The target is a bacterial YdhG-like domain-containing protein, or possibly one domain of it: MAEHKWHEEFAALKKIVLSAHLTEETKWGCACFTYNDQNVVLIHGFKEYCALLFFKGSIMHDPENILVQQTANVQAGRQLRFTGLAEIKKQAKVIKDYVEEAIRVEKSGAKVEFKDTNDFPMADEFLQKLDEHPALAEAFYALTPGRQRGYLLHFSSAKQSKTRESRVEKCMPQILAGKGLDD

The starting binder is a nanobody, numbered sequentially along its chain: QVQLAESGGGLVQAGGSLRLSCAASGRSLENLFVGWFRQAPGKERDFVAGIGGGFGSTYYADSVKGRFTITRDNYKNTLYLQMDSLKPEDTAVYYCKGEYLNFETLKGGDVWGQGTLVTVSS

Modelled complex:
């Protein structure tokens, strides 16, 4: 009854990951594997594939060139993707090598360098709305730096002032609710 | 993009049964933690029951263990809460909640349904 599309693949992946001395936890309904309380890798199923998601994937060595960046906006996370059990079993050694590399990155104390809010200019149209609406300003600066950057990029990437203004106006309810652009 | 919609609430006598449904769209329930919370008038939302992704481990608040059963239908992408042996103190608005990882930011996110009212008369 609780069986899902990728249950055999999840079991196989979990076995490989646990052989690398990580602690299994459940986070966001997923098997999430940690080292010293830091998220290292998690197992997730998508409609067309199942994946190992590496939280610091962007700074891992990738000798087989098989780490996938899910979208251009993903700065840190990278995925190994699989469409069947046979593929996972055949690649078990490679998968374990990648998990060991992820652990090496975590042990090293390396951190992914994210672009921060100060690297993104604030569109004049947004500045005007912040000046006009103190509650909006309060809500915006209460957001995490990543959520702030997401909005700033969204507003400033439009070349026309009318488009920037429209984007700002459409996002004001989300900002006031304490949400990020993609929440 | 995850959206949740509850249904199945209503009025029932103490000792009766009711089944709540939570239909999901935008993401498969099997890939996230989903659960039920309830809010009695003037109180905070309290956890009732949840089911995890993958192998579907279930969790229950002590106050409902043995009386409530959470299940998931992955084909219909729908979460159910079977509530048996209902008591007046179970009266509340029941909410469906999904907890998920935002893959772009690698941060957790939440989504809530609109709620369905359950009233248990003595």
């Amino acid at each position: 009854m609780a069986e899902h599309k990728w249950h055999e693949e999840f079991a196989a992946l979990k076995k490989i990951v646990l052989s690398a001395h990580l602690t299994e936890e459940t986070k966001w309904g997923c098997a999430c594997f940690t080292y010293n309380d830091q998220n290292v890798v998690l197992i997730h199923g998508f409609k067309e594939y199942c994946a190992l998601l590496f939280f610091k994937g962007s700074i891992m060595h990738d000798p087989e060139n098989i780490l996938v960046q899910q979208t251009a906006n993903v700065q840190a996370g990278r995925q190994l993707r699989f469409t069947g059990l046979a593929e996972i079993k055949k690649q078990a050694k490679v998968i374990k090598d990648y998990v060991e590399e992820a652990i090496r990155v975590e042990k090293s104390g390396a951190k992914v360098e994210f672009k921060d809010t100060n690297d993104f200019p604030m569109a004049d149209e947004f500045l005007q709305k912040l000046d006009e609406h103190p509650a909006l300003a309060e809500a915006f600066y209460a957001l995490t730096p990543g959520r702030q950057r997401g909005y700033l990029l969204h507003f400033s990437s439009a070349k026309q002032s009318k488009t920037r203004e429209s984007r700002v106006e459409k996002c004001m309810p989300q900002i006031l609710a304490g949400k990020g652009l993609d929440d | 993009q995850v959206q949740l919609a509850e249904s199945g609430g209503g009025l029932v006598q103490a000792g009766g049964s009711l089944r709540l449904s939570c239909a999901a769209s935008g993401r498969s329930l099997e890939n996230l933690f989903v659960g039920w919370f309830r809010q009695a008038p003037g109180k905070e939302r309290d956890f009732v029951a949840g089911i995890g992704g993958g192998f579907g481990s279930t969790y229950y608040a002590d106050s409902v263990k043995g009386r409530f059963t959470i299940t998931r239908d992955n084909y219909k992408n729908t979460l159910y809460l079977q509530m048996d042996s209902l008591k007046p103190e179970d009266t509340a608005v029941y909410y469906c909640k999904g907890e998920y990882l935002n893959f772009e930011t690698l941060k957790g996110g939440d989504v809530w349904g609109q709620g369905t009212l359950v009233t248990v008369s003595s």

All structures and binding outcomes described here came from computation, and none was measured.

The first variant, G56R/L101Y/F103I, ranked worse than the starting design. It put a long, charged side chain in CDR2 and changed the shapes of two hydrophobic residues in CDR3. Neither design could be placed on the target with confidence, so contacts offered no explanation, and the start remained the current lead.

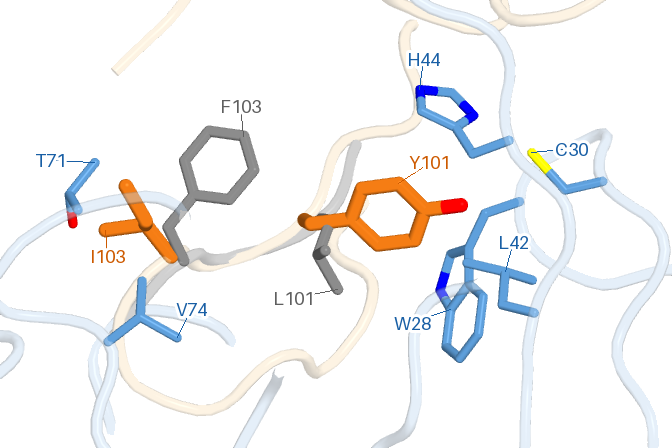
F103I and L101Y near target W28, L42, H44 and V74, with the old binder laid onto the new pose, old side chains in gray, new ones in orange and target residues in blue. In every panel, a dashed line is a polar contact in that particular model; the text goes by what most predictions agree on, which may be fewer bonds.

With G109L/D110E, predicted binding was improved. The nanobody now settled into a defined pose, although neither new CDR3 residue made a lasting contact with the target. Replacing a flexible glycine may have restricted the loop to more useful conformations, but the contacts could not confirm this or separate the two edits. Both were carried forward in the current lead.

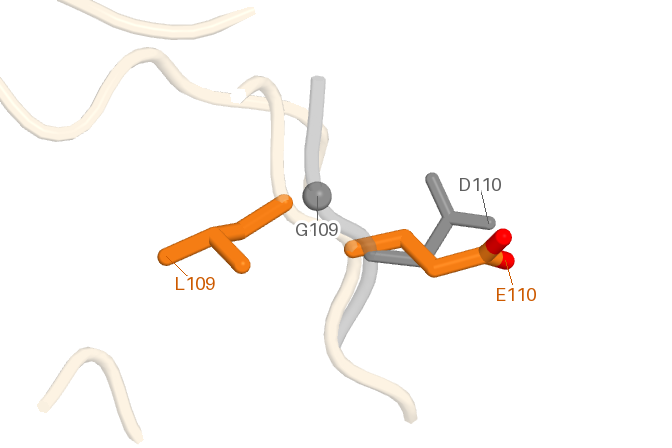
G109L and D110E, with the old binder laid onto the new pose and no target residue close enough to draw.

The predicted effect of L32M/F55G/E104V was negative. In CDR2, binder F55 had rested against target F10, and glycine left nothing to make that aromatic contact. In CDR1, M32 lost the faint touch that leucine had made with target W28. The nanobody adopted a different pose, with its V104 against target Q70 and D131, whereas the glutamate had skimmed the target's T71–Q75 stretch, M122 and Y141. The new contacts apparently did not make up for the old arrangement.

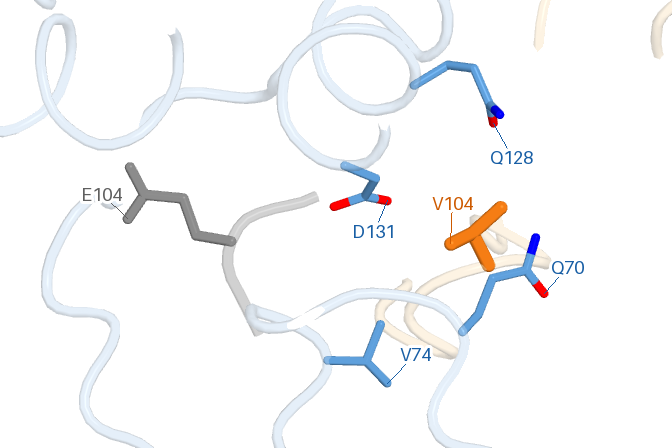
E104V with target Q70, V74, Q128 and D131, the old binder laid onto the new pose.

N31E/E99K/E104I ranked far worse than the current lead. Binder N31 had lightly touched target H44, binder E99 had grazed target W28, and binder E104 had lain loosely by the loop around target T71. After the edits there was no reliable pose. With a charge added, another reversed and a third removed, the loss could not be pinned on one position.

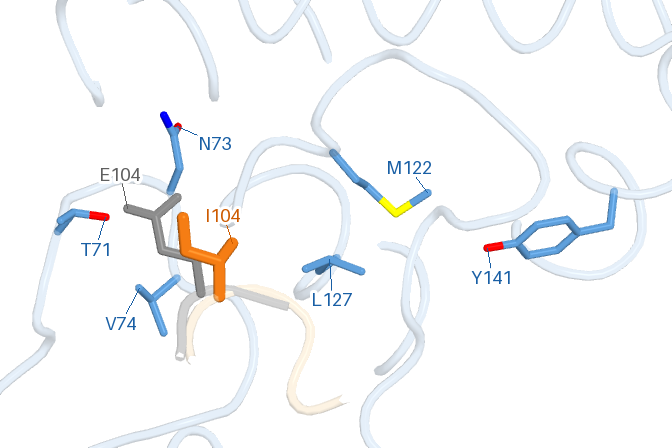
E104I with target T71, N73, V74, M122 and Y141.

E99V on its own was predicted to be severely damaging. The binder's glutamate made only marginal contact with target W28, yet valine left the complex without a dependable pose. Lysine here had accompanied a similar collapse, so I suspect that E99 helped to organize CDR3 from its base, a role that its target contacts would not reveal.

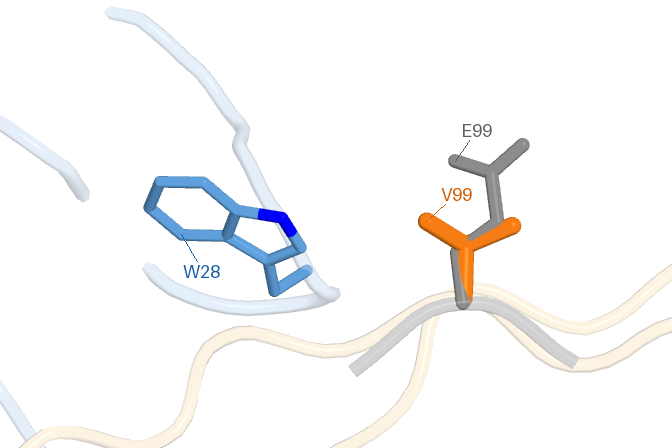
E99V beside target W28, with the variant laid onto the earlier design's pose.

G54S/F55I/L101F was far inferior by the score. In the current lead, binder G54 brushed target H4, binder F55 lay on target F10, and binder L101 nestled among target W28, L42 and F55. The variant had no trustworthy placement. A rigid phenyl ring may have fitted poorly where the leucine sat, but the CDR2 edits could equally have been responsible.

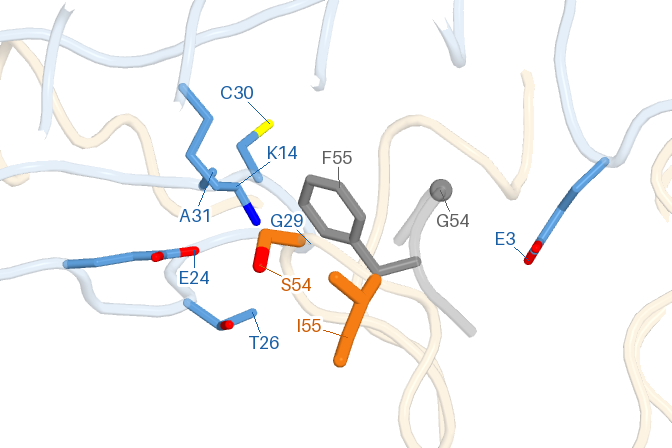
F55I and G54S near target K14, T26, G29, C30 and A31, with the variant laid onto the earlier design's pose.

G52S/G54D/F103T was predicted to be advantageous and became the current lead. In CDR2, S52 formed a hydrogen bond to the backbone of target G29, where glycine had made no stable contact. Binder D54 went from brushing target H4 to packing against target F10, G29 and C30, pairing backbone to backbone with G29 and hydrogen bonding to the backbone of A31. In CDR3, T103 kept the phenylalanine's contacts with target H44, F46 and L53 and added a hydrogen bond to target Q70. Threonine plausibly suited this partly polar site because it offers both a methyl group and a hydroxyl.

The pose shifted as well. Binder F55 gained target A11 and binder E104 settled onto target T71, while binder R27 lost a salt bridge to target D124 and binder L101 left target F55. The new hydrogen bonds probably outweighed these losses, though the credit belonged to the edits as a group.

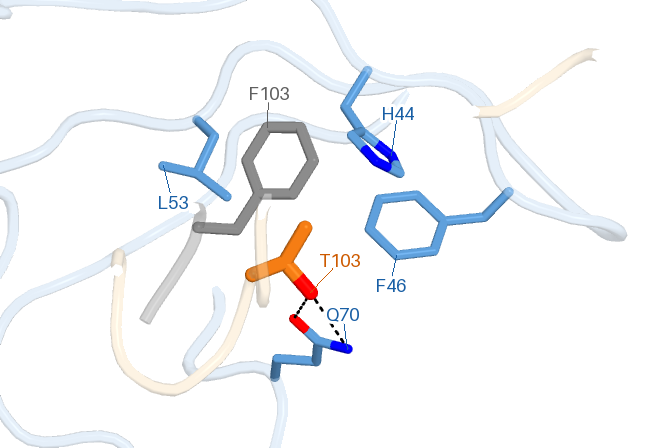
F103T with target H44, F46, L53 and Q70.

Predicted binding was sharply reduced by F33P/L106I/L109Q. Binder F33 had packed against target W28, and proline gave up that contact. Binder I106 still reached target L53 and F55, as leucine had, and position 109 stayed clear of the target. As the pose moved, binder L101 picked up target H44, but binder D54 lost its backbone pairing with target G29 and its packing on G29 and C30. Proline, which lacks both an aromatic ring and a backbone NH, was a plausible cause, but it was not tested alone.

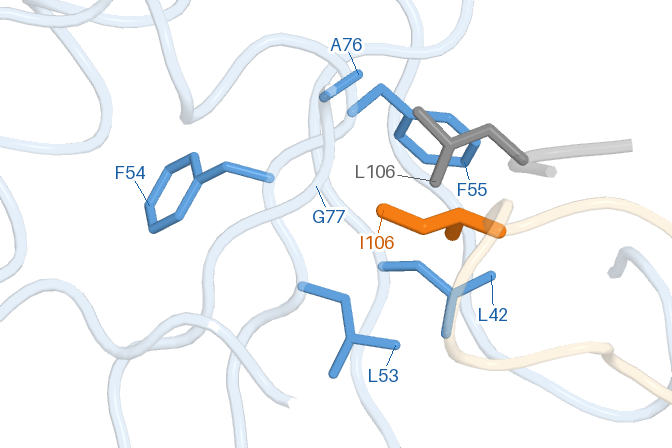
L106I with target L42, L53, F55, A76 and G77.

Y100F/T103V/T105V had a strongly negative predicted effect. Each edit removed a hydroxyl from CDR3 while roughly preserving shape, and no convincing pose survived. Binder T103 had used its hydroxyl at a site where it bonded to target Q70, something a valine side chain cannot do. Binder Y100 had only grazed target W28 and binder T105 had no persistent contact, although their hydroxyls may have mattered within the loop.

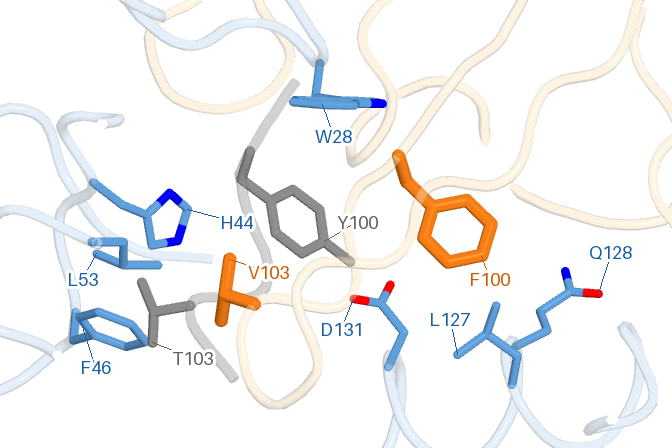
T103V and Y100F with target W28, H44, F46 and L53.

E104T/T105L/G108L also ranked much worse, again without a credible pose. Binder E104 had hydrogen bonded to target T71 and packed on T71 and V74, which a shorter threonine might not reach. The leucines added bulk at binder T105, previously free of steady contacts, and at binder G108, which just touched target W28. Lost reach and a crowded loop were both possible explanations.

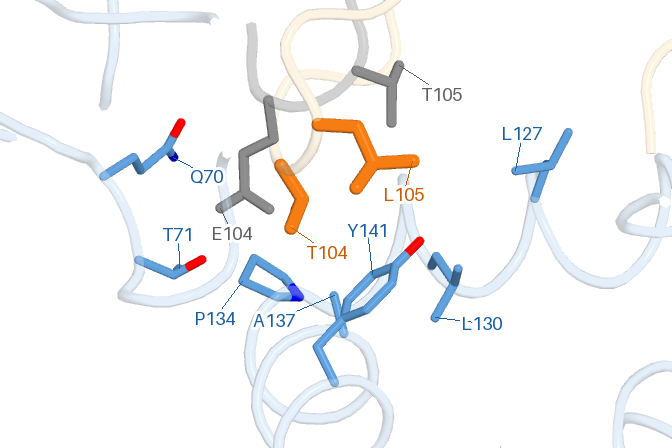
E104T and T105L with target Q70, T71, L127, P134 and Y141.

The single edit L109R was inferior by the score. The leucine had made no regular target contact, whereas arginine reached D182 and D183 at the target's acidic C terminus. The pose shifted, however, and the binder's framework residue R72 lost its salt bridge to target E3. The attraction to the tail may have drawn the nanobody away from a better position.

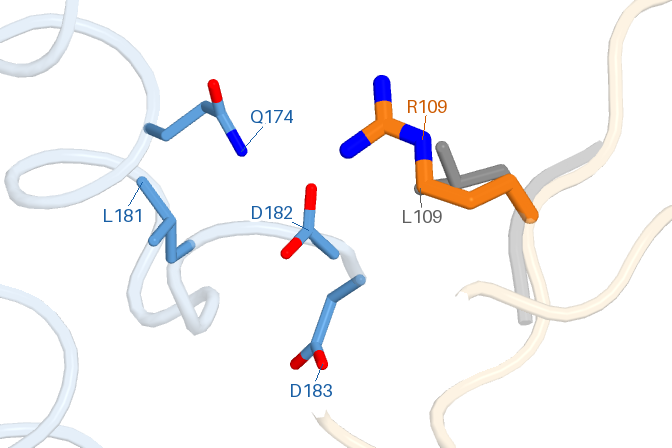
L109R with target Q174, L181, D182 and D183, the old binder laid onto the new pose.

For Y100N, the predicted effect was large and negative. The binder's tyrosine had only a glancing contact with target W28, but with asparagine the pose became unreliable. Like E99 beside it, Y100 probably supported the shape of CDR3. Since the variant containing phenylalanine here had also fared badly, the whole tyrosine side chain may have been needed.

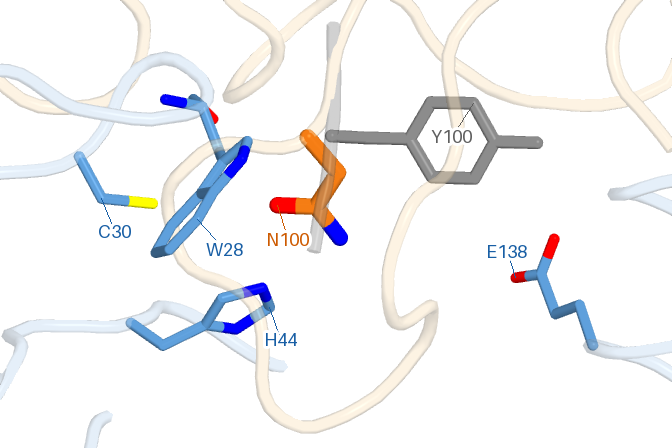
Y100N near target W28, C30 and H44, with the variant laid onto the earlier design's pose.

L29I ranked better and was kept in the current lead. Neither leucine nor isoleucine at this CDR1 position held a contact with the target, but the neighbors changed. Binder E30 gained a backbone hydrogen bond to target H4, and binder N31 also bonded to H4, while the salt bridge from binder R72 to target E3 disappeared. The beta-branched side chain may have adjusted CDR1 so that it met the target's N terminus more closely.

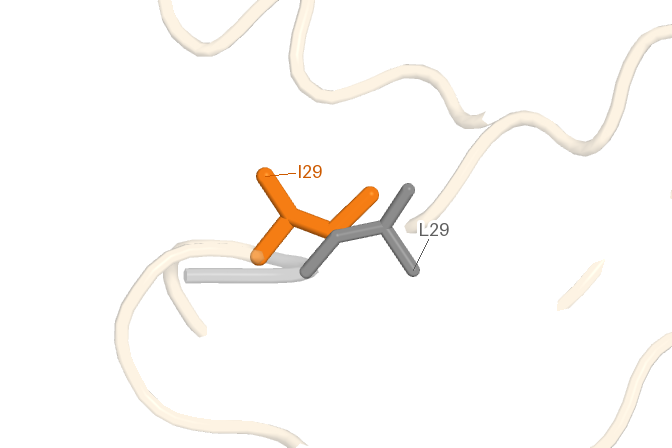
L29I, with no target residue close enough to draw.

The predicted effect of L32M/F55N/L106E was positive, and all three edits passed into the current lead. Binder L106 had packed on target L53 and F55. Glutamate instead lay against target V74, A76 and F114 and hydrogen bonded to the backbone of target Q75, A76 and G77. A carboxylate is well suited to a loop presenting consecutive backbone NH groups, which made this the likeliest source of the gain, although it was not isolated.

Binder M32 touched target W28 and G29 as lightly as leucine had. Binder N55 gave up the phenylalanine's packing on target H7, F10, A11 and K14, and in the shifted pose binder L101 left target L42 and binder E104 left target V74. The variant thus came out ahead despite surrendering considerable hydrophobic contact.

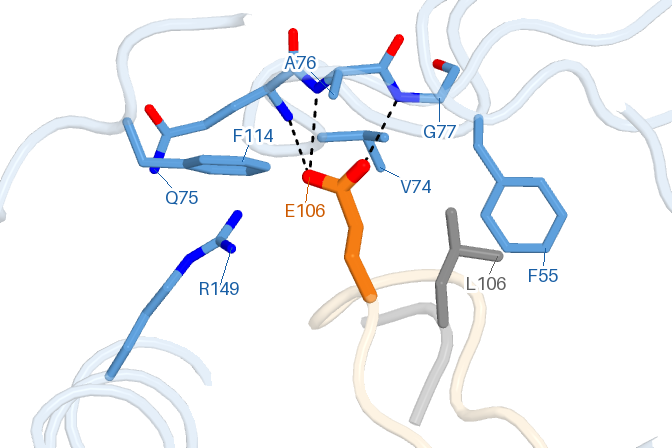
L106E with target F55, V74, Q75, A76, G77 and F114.

With E106P, predicted binding was greatly reduced and the pose could no longer be trusted. Proline removed the carboxylate that had bonded to the target's Q75–G77 backbone, along with the reach to target V74 and F114. This supported an anchoring role for binder E106. Because leucine here had allowed a defined pose in earlier designs, proline's constraint on the backbone may have added to the damage.

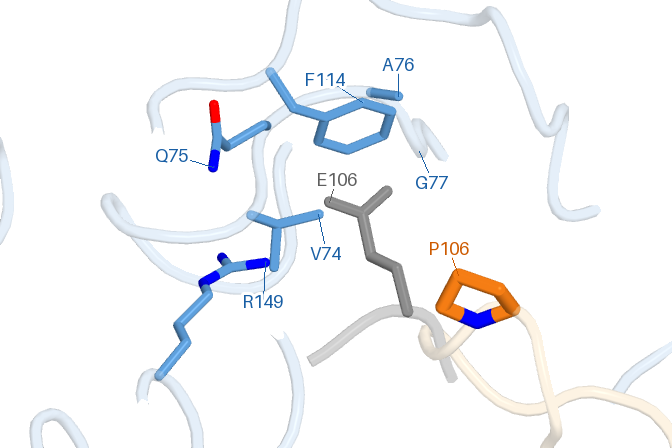
E106P with target V74, Q75, A76, G77 and F114, the variant laid onto the earlier design's pose.

E30L/S52T/G108T was predicted to be damaging. Binder L30 still packed on target H4 but lost the glutamate's hydrogen bonds to target H4 and K5. Binder T52 leaned on target T26, which serine by then only grazed. Binder T108 bonded to target W28, which glycine had merely brushed, and to the backbone of target D131. In the shifted pose, binder M32 paired with the backbone of target W28 and binder E104 met target Q70. However, binder N31 lost its bond to target H4, and binder D54 came off target F10 and G29. The loosened hold of CDR1 and CDR2 apparently cost more than the new contacts returned.

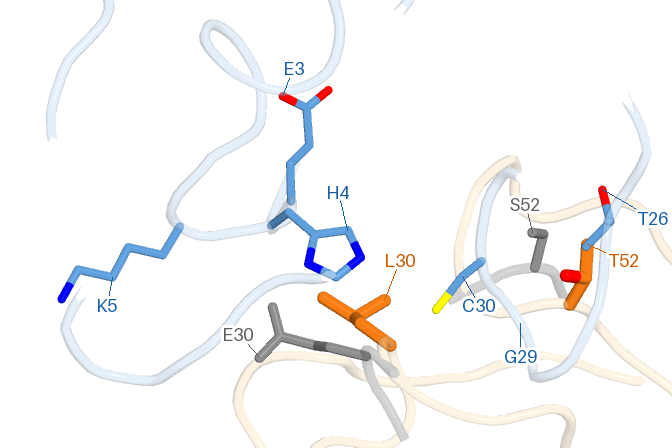
E30L and S52T with target E3, H4, K5, T26, G29 and C30.

R27Y/G53N/E104L ranked worse than the current lead. Binder R27 had hydrogen bonded to target H44, whereas tyrosine packed on target P134. Binder L104 lay against target Q70, A137 and E138 instead of T71. Binder N53 paired with the backbone of target G29 and packed on G29 and C30, where glycine had made little contact, but binder D54 lost that packing and its bond to target A31. New interactions joined binder Q1 to target H133, binder F33 to the backbone of target W28, and binder D54 to target K14 through a salt bridge. These seemed not to compensate for displacing the established contacts.

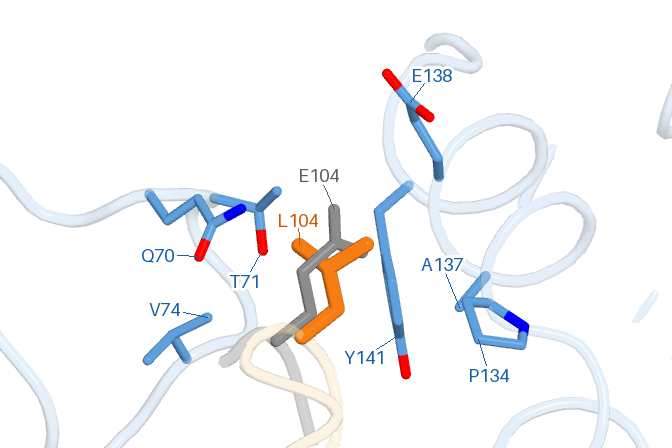
E104L with target Q70, T71, V74, P134, A137 and E138.

The best design overall therefore carried L29I/L32M/G52S/G54D/F55N/F103T/L106E/G109L/D110E. It ranked far better than the start and had a confidently predicted interface.

Its sequence was: QVQLAESGGGLVQAGGSLRLSCAASGRSIENMFVGWFRQAPGKERDFVAGISGDNGSTYYADSVKGRFTITRDNYKNTLYLQMDSLKPEDTAVYYCKGEYLNTETEKGLEVWGQGTLVTVSS

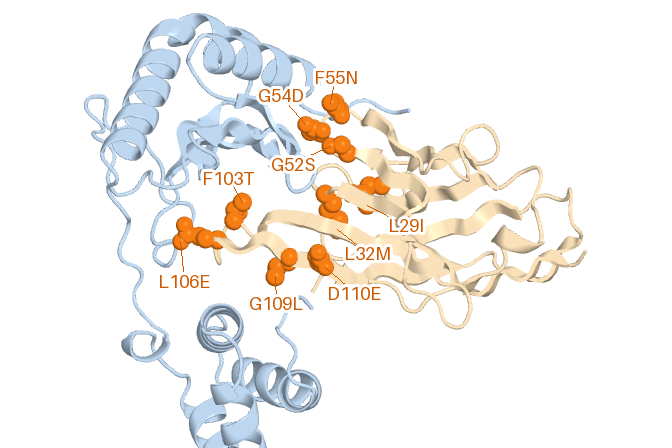
The whole final complex, with the target in pale blue, the binder in pale orange and side chains that differ from the start as orange spheres.

For this target, the predictions favored polar side chains that engage exposed backbone, supported by modest hydrophobic packing. The main anchors appeared to be a glutamate at binder 106 for the target's Q75–G77 loop, an aspartate at binder 54 against target G29–A31, and a threonine at binder 103 that packed on target H44, F46 and L53 while bonding to Q70. In CDR1, the favored polar residues were R27 for target H44, E30 for target H4 and K5, and N31 for target H4, H44 and G45, with isoleucine at 29 helping indirectly. Binder L101 covered target W28, binder E104 rested on target T71, and binder T58, R72 and N74 met target M1 and A2.

The predictions also favored keeping binder E99 and Y100 despite their sparse contacts, and disfavored proline at 106 and arginine at 109. On weaker evidence from combined edits, they argued against proline at 33, aromatic rings at 101, purely hydrophobic replacements for T103 or E104, and added bulk at 108. New contacts elsewhere were no advantage in variants that loosened the hold of binder D54 on target G29.